Q: The target is glutaredoxin from Candidatus Lokiarchaeota.

Target sequence: MYEDIDFIEEDGKIATNELTVFALSTCGFCRRGLNFLRENEVKFRYVYVDKIDIEKKSKIKESLKKKFNRRVAFPFLVCNDEKAIVGFVKSDWEEICGL

Starting antibody Fv, numbered sequentially along each chain: VH: QVQLPESGPRLVKPSETLSLTCSVSGESISSSRYAYTWIRQHPGKGLEWIGNIYYNGITEYSPSLKTRLTISIDTSKNQFYLRLNSATAADTAVYYCARDNRNGLIVEANEEPENVWGQGTTVTVSS VL: DIVMTQSPLSLPVTPGEPASISCRSSQSQVDDDVTVYYDWYLQKPGQSPQLLIYLDDRRFSGVPDRFSGSGSGTYFTLKISRVEAEDVGVYYCMQDYPGIWTFGQGTKVEIK

This is the structural model for those sequences.
């Protein structure tokens, strides 16, 4: 659960899915993923997990690990709380965005 | 349902290339949900991970084998391949292919991991 | 490289008795940007490995509730509350850390 997280909301014309990106502010692949969404006018929200309280970061990582049965690495894109993509993989991000 | 038979030569001479094929049946290999995996088991010893490949050709290799190792995929034939150059007796093992939904490019919430392994094929590297 | 160490390597058991297998990873989780998980597999004679426990302590579908996993950090345990004859085989722990699968040496469980 992400109850206490102040996500940054970015609007866009393409809102087919509810997209949440967990990212690191110093990560090049994270920047590429966020810029990909911006350039394609996709609606999403994100948080830099390295900019929030360490206890909240740890809860996010454990929650994602348990929910998706997957090691957590960034960027971590969640779609409709049902699917996730670990890392920026352009073709998979295009598909999940409906592009 | 999904089956992963391994095939290839059972005897390889030292210094030659060990080559195996995993044929995926029952489902298409063209899916971002799976990693396709090679694992081997040395005589009287445990399991060793060799590497992964994804539908789009991205690979991950065991650091100890990386310099000799090529894994490739042909989605039109529903097959993926293992190529290990410069074989030695230390490469004698049972080779398994497997499919993994936990290291796929897209994963689903609350999905149980799958347990899909081939039956294994023995490769002997000997003069 | 990560080394996974299992103990014991050989475990003769009497049916109806409990059994316990431990697994220790040489790799501490020092990078808090990556989390790992541990699995347990059983390879019965003449068969491919079969998943028993995943994500440290979750039982795979169809695995009897006499099997349980526990642990944290670098030390993990598989327990069988009452061993049955069908439980013979080699048990492997496995760690997925960062995309690298590392298996333990195996523990051979057999009926004495």
């Amino acid at each position: 659960m992400y109850e206490d997280i102040d996500f940054i909301e970015e609007d866009g014309k393409i809102a087919t899915n509810e997209l949440t990106v967990f990212a690191l502010s110093t990560c090049g692949f994270c920047r590429r993923g966020l810029n990909f969404l911006r350039e394609n006018e996709v609606k999403f929200r994100y948080v830099y997990v390295d900019k929030i309280d360490i206890e909240k970061k740890s809860k996010i990582k454990e929650s994602l690990k348990k929910k998706f049965n997957r090691r957590v690495a960034f960027p971590f894109l969640v779609c409709n709380d049902e699917k996730a993509i670990v890392g920026f993989v352009k073709s998979d991000w295009e598909e999940i965005c409906g592009l | 349902q999904v089956q992963l038979p391994e095939s290839g030569p059972r005897l390889v001479k030292p210094s030659e290339t060990l080559s195996l094929t995993c044929s995926v049946s029952g489902e298409s290999i063209s899916s971002s949900r799976y990693a396709y995996t090679w694992i081997r088991q040395h005589p009287g010893k445990g399991l060793e991970w060799i590497g992964n490949i994804y539908y789009n050709g991205i690979t991950e290799y065991s650091p100890s084998l990386k310099t000799r190792l090529t894994i490739s995929i042909d989605t039109s034939k529903n097959q993926f391949y293992l190529r290990l150059n410069s074989a030695t007796a230390a490469d004698t093992a049972v080779y398994y292919c497997a499919r993994d939904n936990r290291n796929g490019l897209i994963v689903e919430a609350n999905e149980e991991p799958e347990n899909v392994w081939g039956q294994g094929t023995t490769v002997t590297v000997s003069s | 490289d990560i080394v996974m160490t299992q103990s014991p390597l050989s475990l003769p058991v009497t049916p109806g008795e409990p059994a316990s297998i431990s697994c220790r990873s040489s790799q501490s989780q020092v990078d808090d940007d990556v989390t790992v998980y541990y699995d347990w597999y059983l390879q019965k004679p003449g068969q491919s490995p079969q998943l028993l426990i995943y994500l440290d302590d979750r039982r795979f579908s169809g695995v009897p509730d006499r099997f349980s996993g526990s642990g944290s950090g670098t030390y993990f345990t598989l327990k069988i509350s009452r061993v049955e004859a069908e439980d013979v085989g080699v048990y492997y722990c496995m760690q997925d850390y960062p995309g690298i699968w590392t298996f333990g040496q195996g523990t051979k469980v057999e009926i004495k």

A: All structures and changes in binding here come from computation, not experiment.

Q: With H: and L: marking the antibody's heavy and light chains, and target residues unprefixed, what do H:Asn103Ser and H:Ile106Val do in CDR-H3?

A: Together they are expected to enhance affinity, and both enter the baseline. Serine only grazes Arg70, as asparagine does, and the smaller valine keeps the packing against Lys83, Ile85 and Asp92. H:Leu105 gains a backbone-to-backbone hydrogen bond with Val86, and L:Leu55 now rests against Arg70. The loop may settle better, though neither substitution can be credited alone.

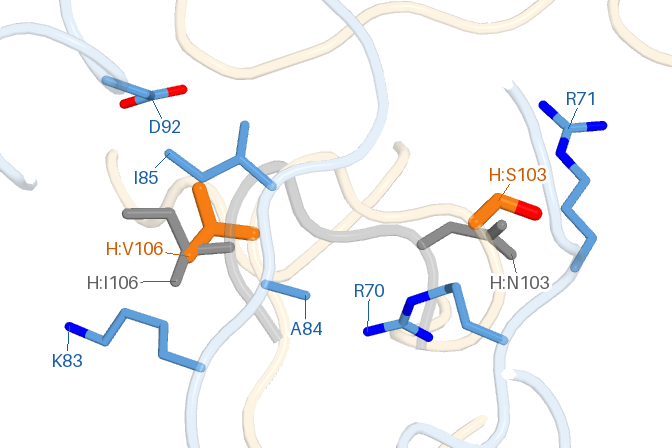
H:Ile106Val and H:Asn103Ser, with old side chains gray, new ones orange, and target residues including Arg70, Lys83, Ile85 and Asp92 blue. These views use one predicted model apiece and draw its polar contacts as dashes; the discussion ignores those that don't recur across predictions.

Q: What about L:Leu55His with L:Asp57Tyr in CDR-L2?

A: This step is expected to reduce affinity, so the baseline stays. Leucine lies against Lys65, Asn69 and Arg70, whereas histidine keeps only Asn69. Tyrosine gives up the aspartate's salt bridge to Lys65 and finds no stable partner. These losses seem to outweigh new contacts elsewhere.

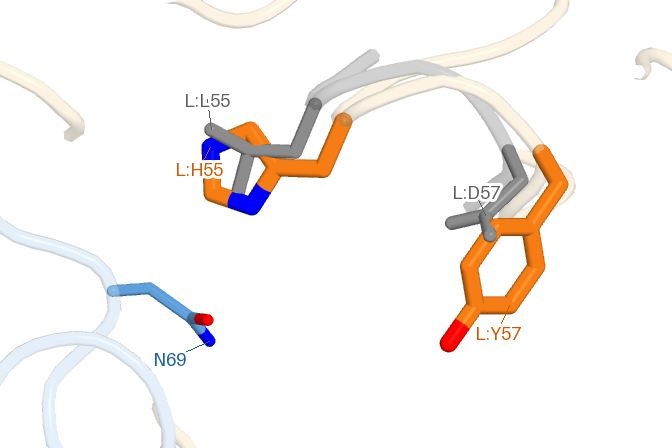
L:Leu55His and L:Asp57Tyr near Asn69, with the old binder overlaid on the new pose.

Q: How does L:Asp33Ile fare in CDR-L1?

A: Predicted affinity is essentially unchanged, and the aspartate stays. Both side chains touch Leu24. Isoleucine loses a salt bridge to Lys57 but also removes a negative charge near Asp50, so the effects may cancel.

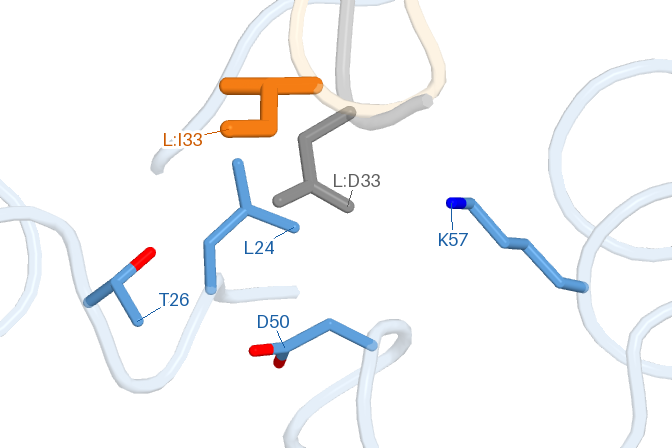
L:Asp33Ile with Leu24, Asp50 and Lys57.

Q: And H:Val107Tyr in CDR-H3 with L:Asp57Glu?

A: The pair is expected to reduce affinity and is dropped. Glutamate preserves the Lys65 salt bridge. Tyrosine keeps valine's contacts with Phe68, Arg70 and Ala84 and also reaches Val86. However, backbone hydrogen bonds from H:Arg102 to Arg70 and H:Glu111 to Asn69 disappear, while H:Asn101 gains a bond to Arg70. The bulky ring may displace its loop.

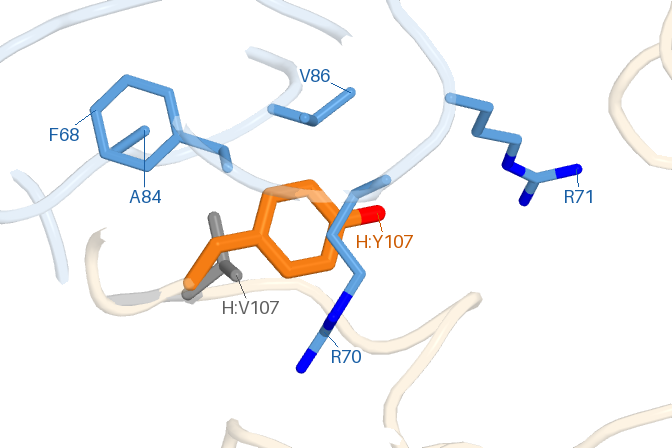
H:Val107Tyr beside Phe68, Arg70, Ala84 and Val86.

Q: What happens with L:Arg58Asn in CDR-L2?

A: It is expected to enhance affinity greatly and joins the baseline. Arginine lies against Lys66 and hydrogen-bonds to Asn69, while asparagine merely brushes Lys65, so the contacts do not explain the gain. One possibility is that removing a positive charge beside these lysines relieves repulsion.

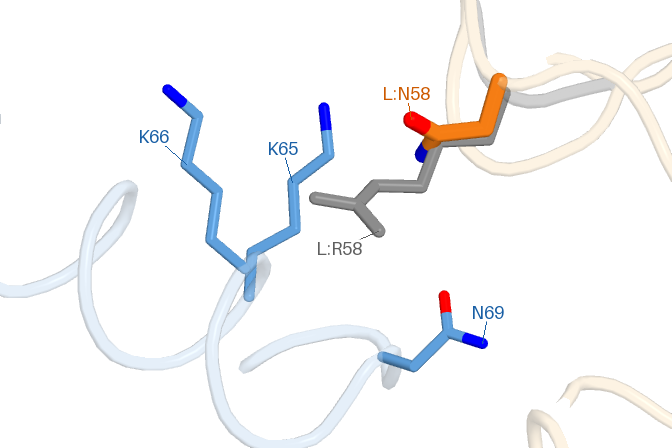
L:Arg58Asn with Lys65, Lys66 and Asn69.

Q: What does H:Tyr55His do in CDR-H2?

A: A large reduction in affinity is expected, so tyrosine stays. It hydrogen-bonds to Asp92, which histidine hardly contacts. The shorter side chain probably cannot reach the carboxylate as the tyrosine hydroxyl can.

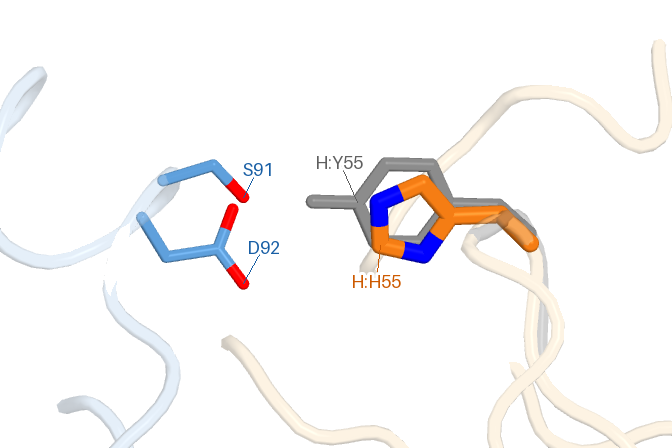
H:Tyr55His near Ser91 and Asp92.

Q: How about L:Asp33Ser with L:Asn58Arg?

A: They are expected to reduce affinity sharply, and neither is kept. Serine loses the Lys57 salt bridge and most of the contact with Leu24. Arginine bonds to Asn69 and the Lys66 backbone, while L:Tyr54 loses its bond to Asn69. The result fits the earlier preference for asparagine here, although serine may share the cost.

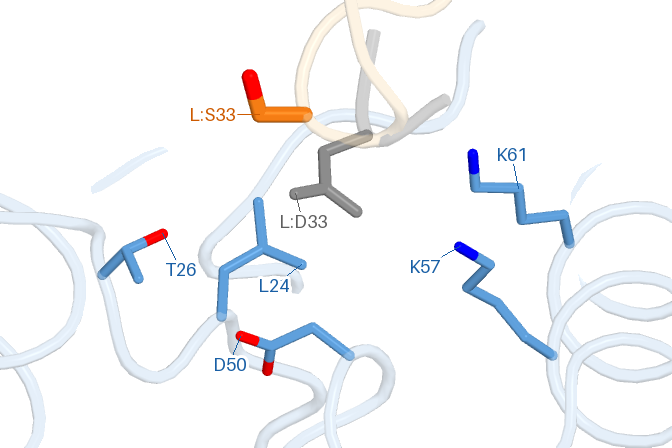
L:Asp33Ser with Leu24, Asp50, Lys57 and Lys61.

Q: What does L:Leu55Asn do by itself?

A: Affinity is expected to fall, so leucine remains. In this baseline it nestles against Lys65, Asn69, Arg70 and Arg71 and makes a backbone hydrogen bond to Lys65. Asparagine offers just a hydrogen bond to Asn69, and other contacts rearrange. Lysine and arginine have long hydrocarbon stems, which may explain why a nonpolar side chain suits so charged a patch.

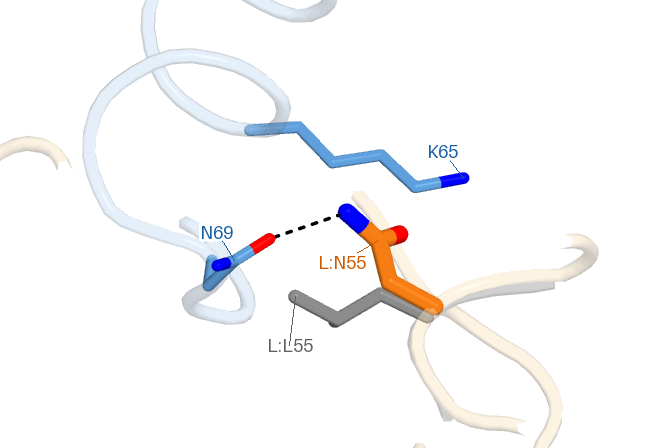
L:Leu55Asn near Lys65 and Asn69, with the old binder overlaid on the new pose.

Q: What follows from H:Gly104Leu in CDR-H3 and L:Tyr37Phe in CDR-L1?

A: This step is expected to reduce affinity greatly and is set aside. The variant cannot be placed reliably on the target, so its contacts are unknown. In the baseline, glycine skims Arg70, while tyrosine lies against Lys65 and Arg71 and hydrogen-bonds to the Val72 backbone. Phenylalanine lacks the hydroxyl for that bond, and leucine may crowd or stiffen the loop.

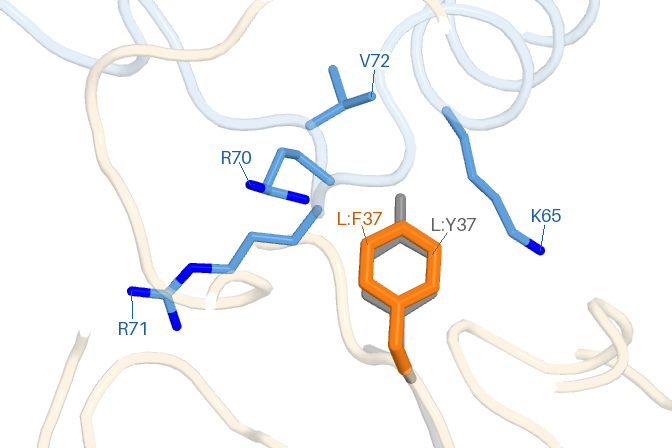
L:Tyr37Phe with Lys65, Arg70, Arg71 and Val72.

Q: And H:Glu111Leu in CDR-H3 with L:Leu55Tyr?

A: Much lower affinity is expected, leaving the baseline unchanged. Again, no trustworthy binding arrangement emerges. The substitutions put at risk both the glutamate's backbone hydrogen bond to Asn69 and the close fit of L:Leu55. Tyrosine may be too large there, but the effects cannot be separated.

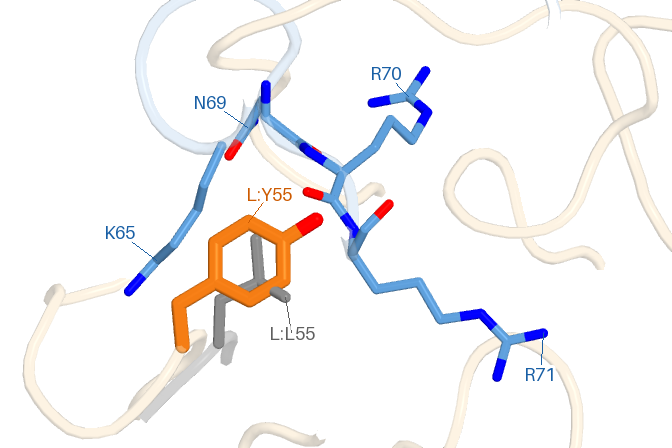
L:Leu55Tyr with Lys65, Asn69, Arg70 and Arg71, the variant overlaid on the earlier pose.

Q: What about H:Val107Ala with L:Thr35Asp in CDR-L1?

A: These are expected to enhance affinity, and both carry forward. Aspartate replaces threonine's hydrogen bond to Lys61 with packing and a salt bridge, plausibly a better match for that positive charge. Alanine gives up packing on Ala84 but keeps their backbone bond and still touches Phe68 and Arg70. H:Arg33 and H:Val106 gain backbone hydrogen bonds to Arg70, and L:Asn58 bonds to Lys66. Either substitution could drive the gain.

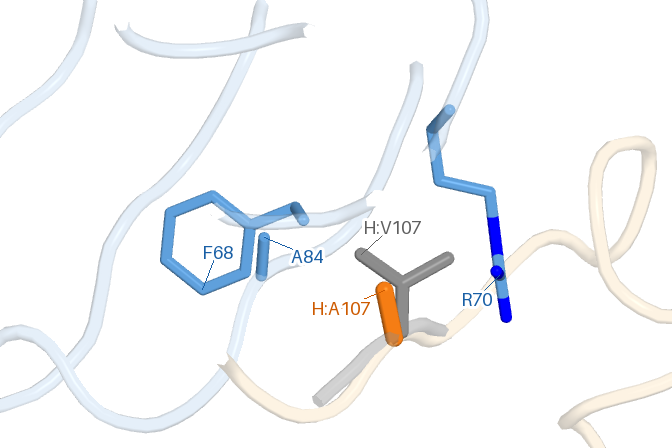
H:Val107Ala beside Phe68, Arg70 and Ala84.

Q: How does H:Glu111Asp compare?

A: It is expected to reduce affinity substantially, so glutamate stays. In the current baseline, glutamate forms a salt bridge with Arg70. Aspartate makes only a backbone hydrogen bond to Asn69, and the bond from L:Asn58 to Lys66 also goes. With the charge unchanged, reach is the likely issue.

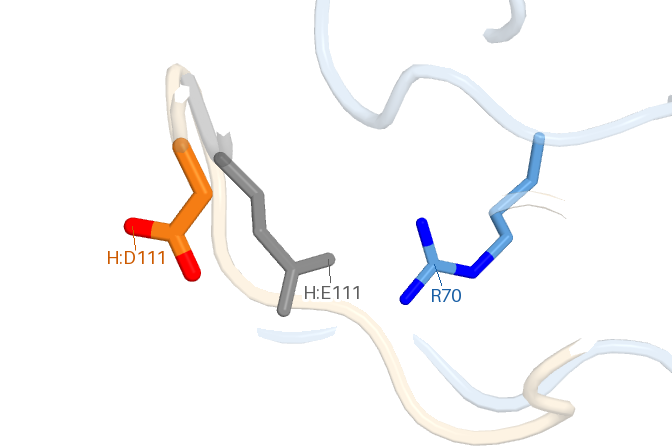
H:Glu111Asp with Arg70.

Q: What do H:Asn101Gln in CDR-H3 and L:Trp101Tyr in CDR-L3 do?

A: Reduced affinity is expected, and neither is adopted. Glutamine keeps the backbone hydrogen bond to Arg70, and tyrosine bonds to Arg71, which tryptophan scarcely meets. But Arg70 loses its links to H:Arg33 and H:Glu111, and Lys66 its bond to L:Asn58, which may cost more than the new bond supplies.

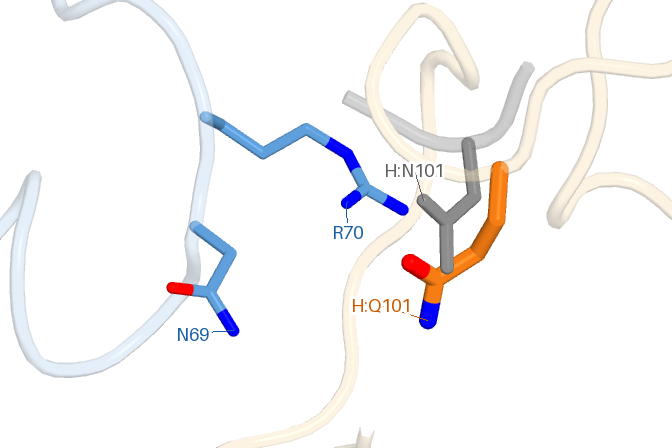
H:Asn101Gln near Asn69 and Arg70.

Q: And H:Asn101Asp alone?

A: That is also expected to reduce affinity, so asparagine remains. The backbone bond to Arg70 survives and H:Pro113 gains contact with Asn69, but the salt bridge from H:Glu111 to Arg70 is lost. Both variants at this position lose that bridge, suggesting that asparagine helps arrange the loop around Arg70.

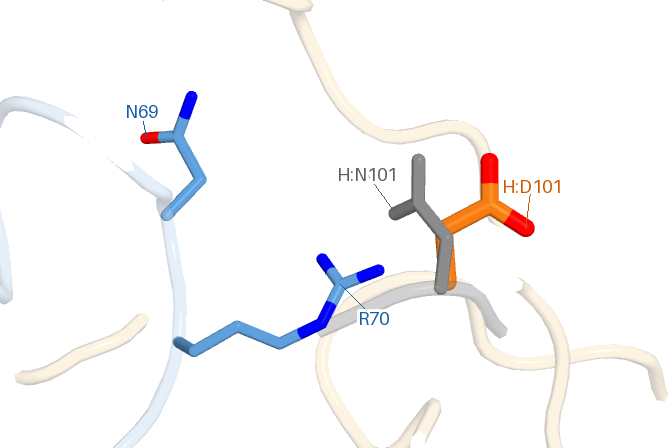
H:Asn101Asp near Asn69 and Arg70.

Q: What happens with H:Pro113Glu in CDR-H3 and L:Asp96Tyr in CDR-L3?

A: A steep drop in affinity is expected, and the baseline holds. Proline has only a glancing contact with Asn69, but aspartate packs against Arg71 and forms a salt bridge with it. Neither replacement holds a steady contact. The binder shifts, separating H:Glu60 from Arg71 and breaking hydrogen bonds from H:Tyr55 to Asp92 and H:Arg33 to Arg70. Losing either the charge pair or proline's rigidity could be responsible.

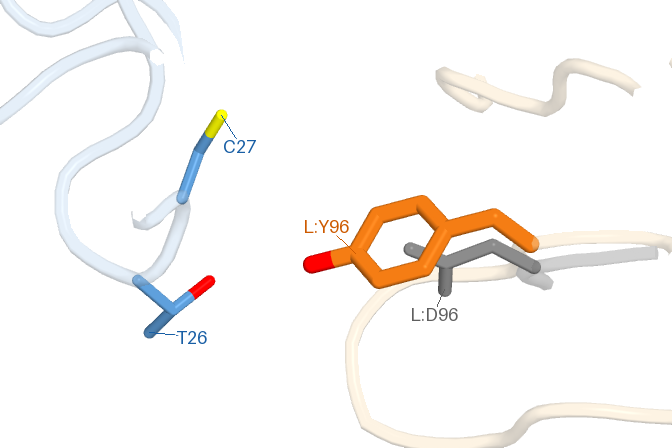
L:Asp96Tyr with Thr26 and Cys27, the old binder overlaid on the new pose.

Q: What is the effect of H:Val106Glu?

A: It is expected to reduce affinity and is not kept. Valine rests against Asp92 and makes a backbone hydrogen bond to Arg70. The variant docks differently, with glutamate against Leu24, Asp50 and Lys57 and salt-bridged to that lysine. A negative charge beside Asp92 may disfavor the original arrangement.

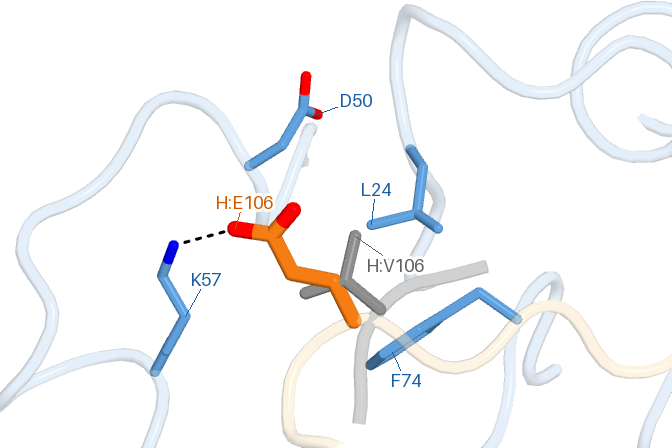
H:Val106Glu with Leu24, Asp50, Lys57 and Phe74, the old binder overlaid on the new pose.

Q: How about H:Tyr54Phe in CDR-H2 with L:Leu55Ala?

A: The pair is expected to reduce affinity, so the baseline stands. Phenylalanine loses tyrosine's faint contact with Arg71, and alanine retains none of leucine's contacts. L:Tyr54 also lets go of Asn69, and L:Asp57 loses its Lys65 salt bridge. Alanine is probably too small for the site, though this step does not isolate it.

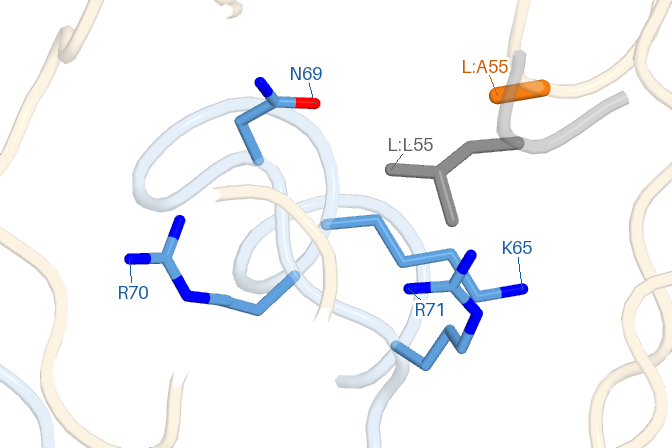
L:Leu55Ala with Lys65, Asn69, Arg70 and Arg71.

Q: Which design comes out best overall?

A: The one carrying H:Asn103Ser, H:Ile106Val, H:Val107Ala, L:Thr35Asp and L:Arg58Asn. Together these are expected to enhance affinity greatly over the start, and the interface is predicted with confidence.

Final sequence: VH: QVQLPESGPRLVKPSETLSLTCSVSGESISSSRYAYTWIRQHPGKGLEWIGNIYYNGITEYSPSLKTRLTISIDTSKNQFYLRLNSATAADTAVYYCARDNRSGLVAEANEEPENVWGQGTTVTVSS VL: DIVMTQSPLSLPVTPGEPASISCRSSQSQVDDDVDVYYDWYLQKPGQSPQLLIYLDDNRFSGVPDRFSGSGSGTYFTLKISRVEAEDVGVYYCMQDYPGIWTFGQGTKVEIK

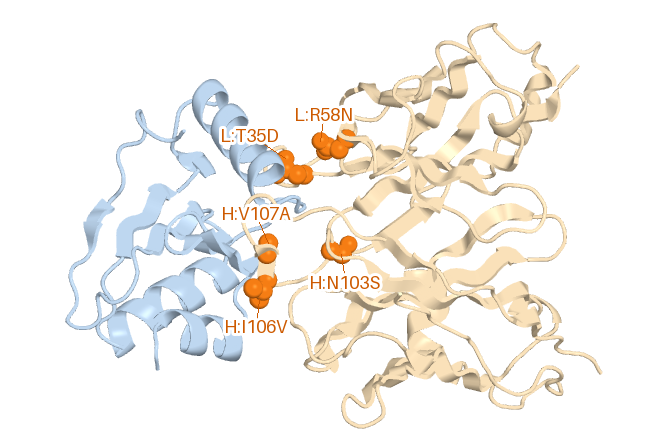
The whole final complex, with the target pale blue, the binder pale orange and side chains that differ from the start as orange spheres.

Q: What does this target want from a binder?

A: The predictions favor acidic side chains facing its basic surface: L:Asp32 and L:Asp33 at Lys57, L:Asp35 at Lys61, L:Asp57 at Lys65, H:Glu111 at Arg70, and H:Glu60 and L:Asp96 at Arg71. Among these, L:Asp33, which also sits near Asp50, can give way to isoleucine. They also favor a medium-sized nonpolar side chain at L:Leu55, a neutral one at L:Asn58, and hydrogen-bonding tyrosines at H:Tyr55 and, less certainly, L:Tyr37.

In CDR-H3, the backbones of H:Leu105, H:Ala107 and H:Ala109 pair with the target strand at Val86, Ala84 and Glu82. Compact side chains appear to suit H:Val106 and H:Ala107, although each arrives alongside another substitution.

The predictions argue against arginine beside Lys65 and Lys66, a negative charge at H:Val106, shortening H:Glu111 or H:Tyr55, and replacing L:Leu55 or H:Asn101. They also disfavor new contacts that come at the expense of the network around Asn69, Arg70 and Arg71.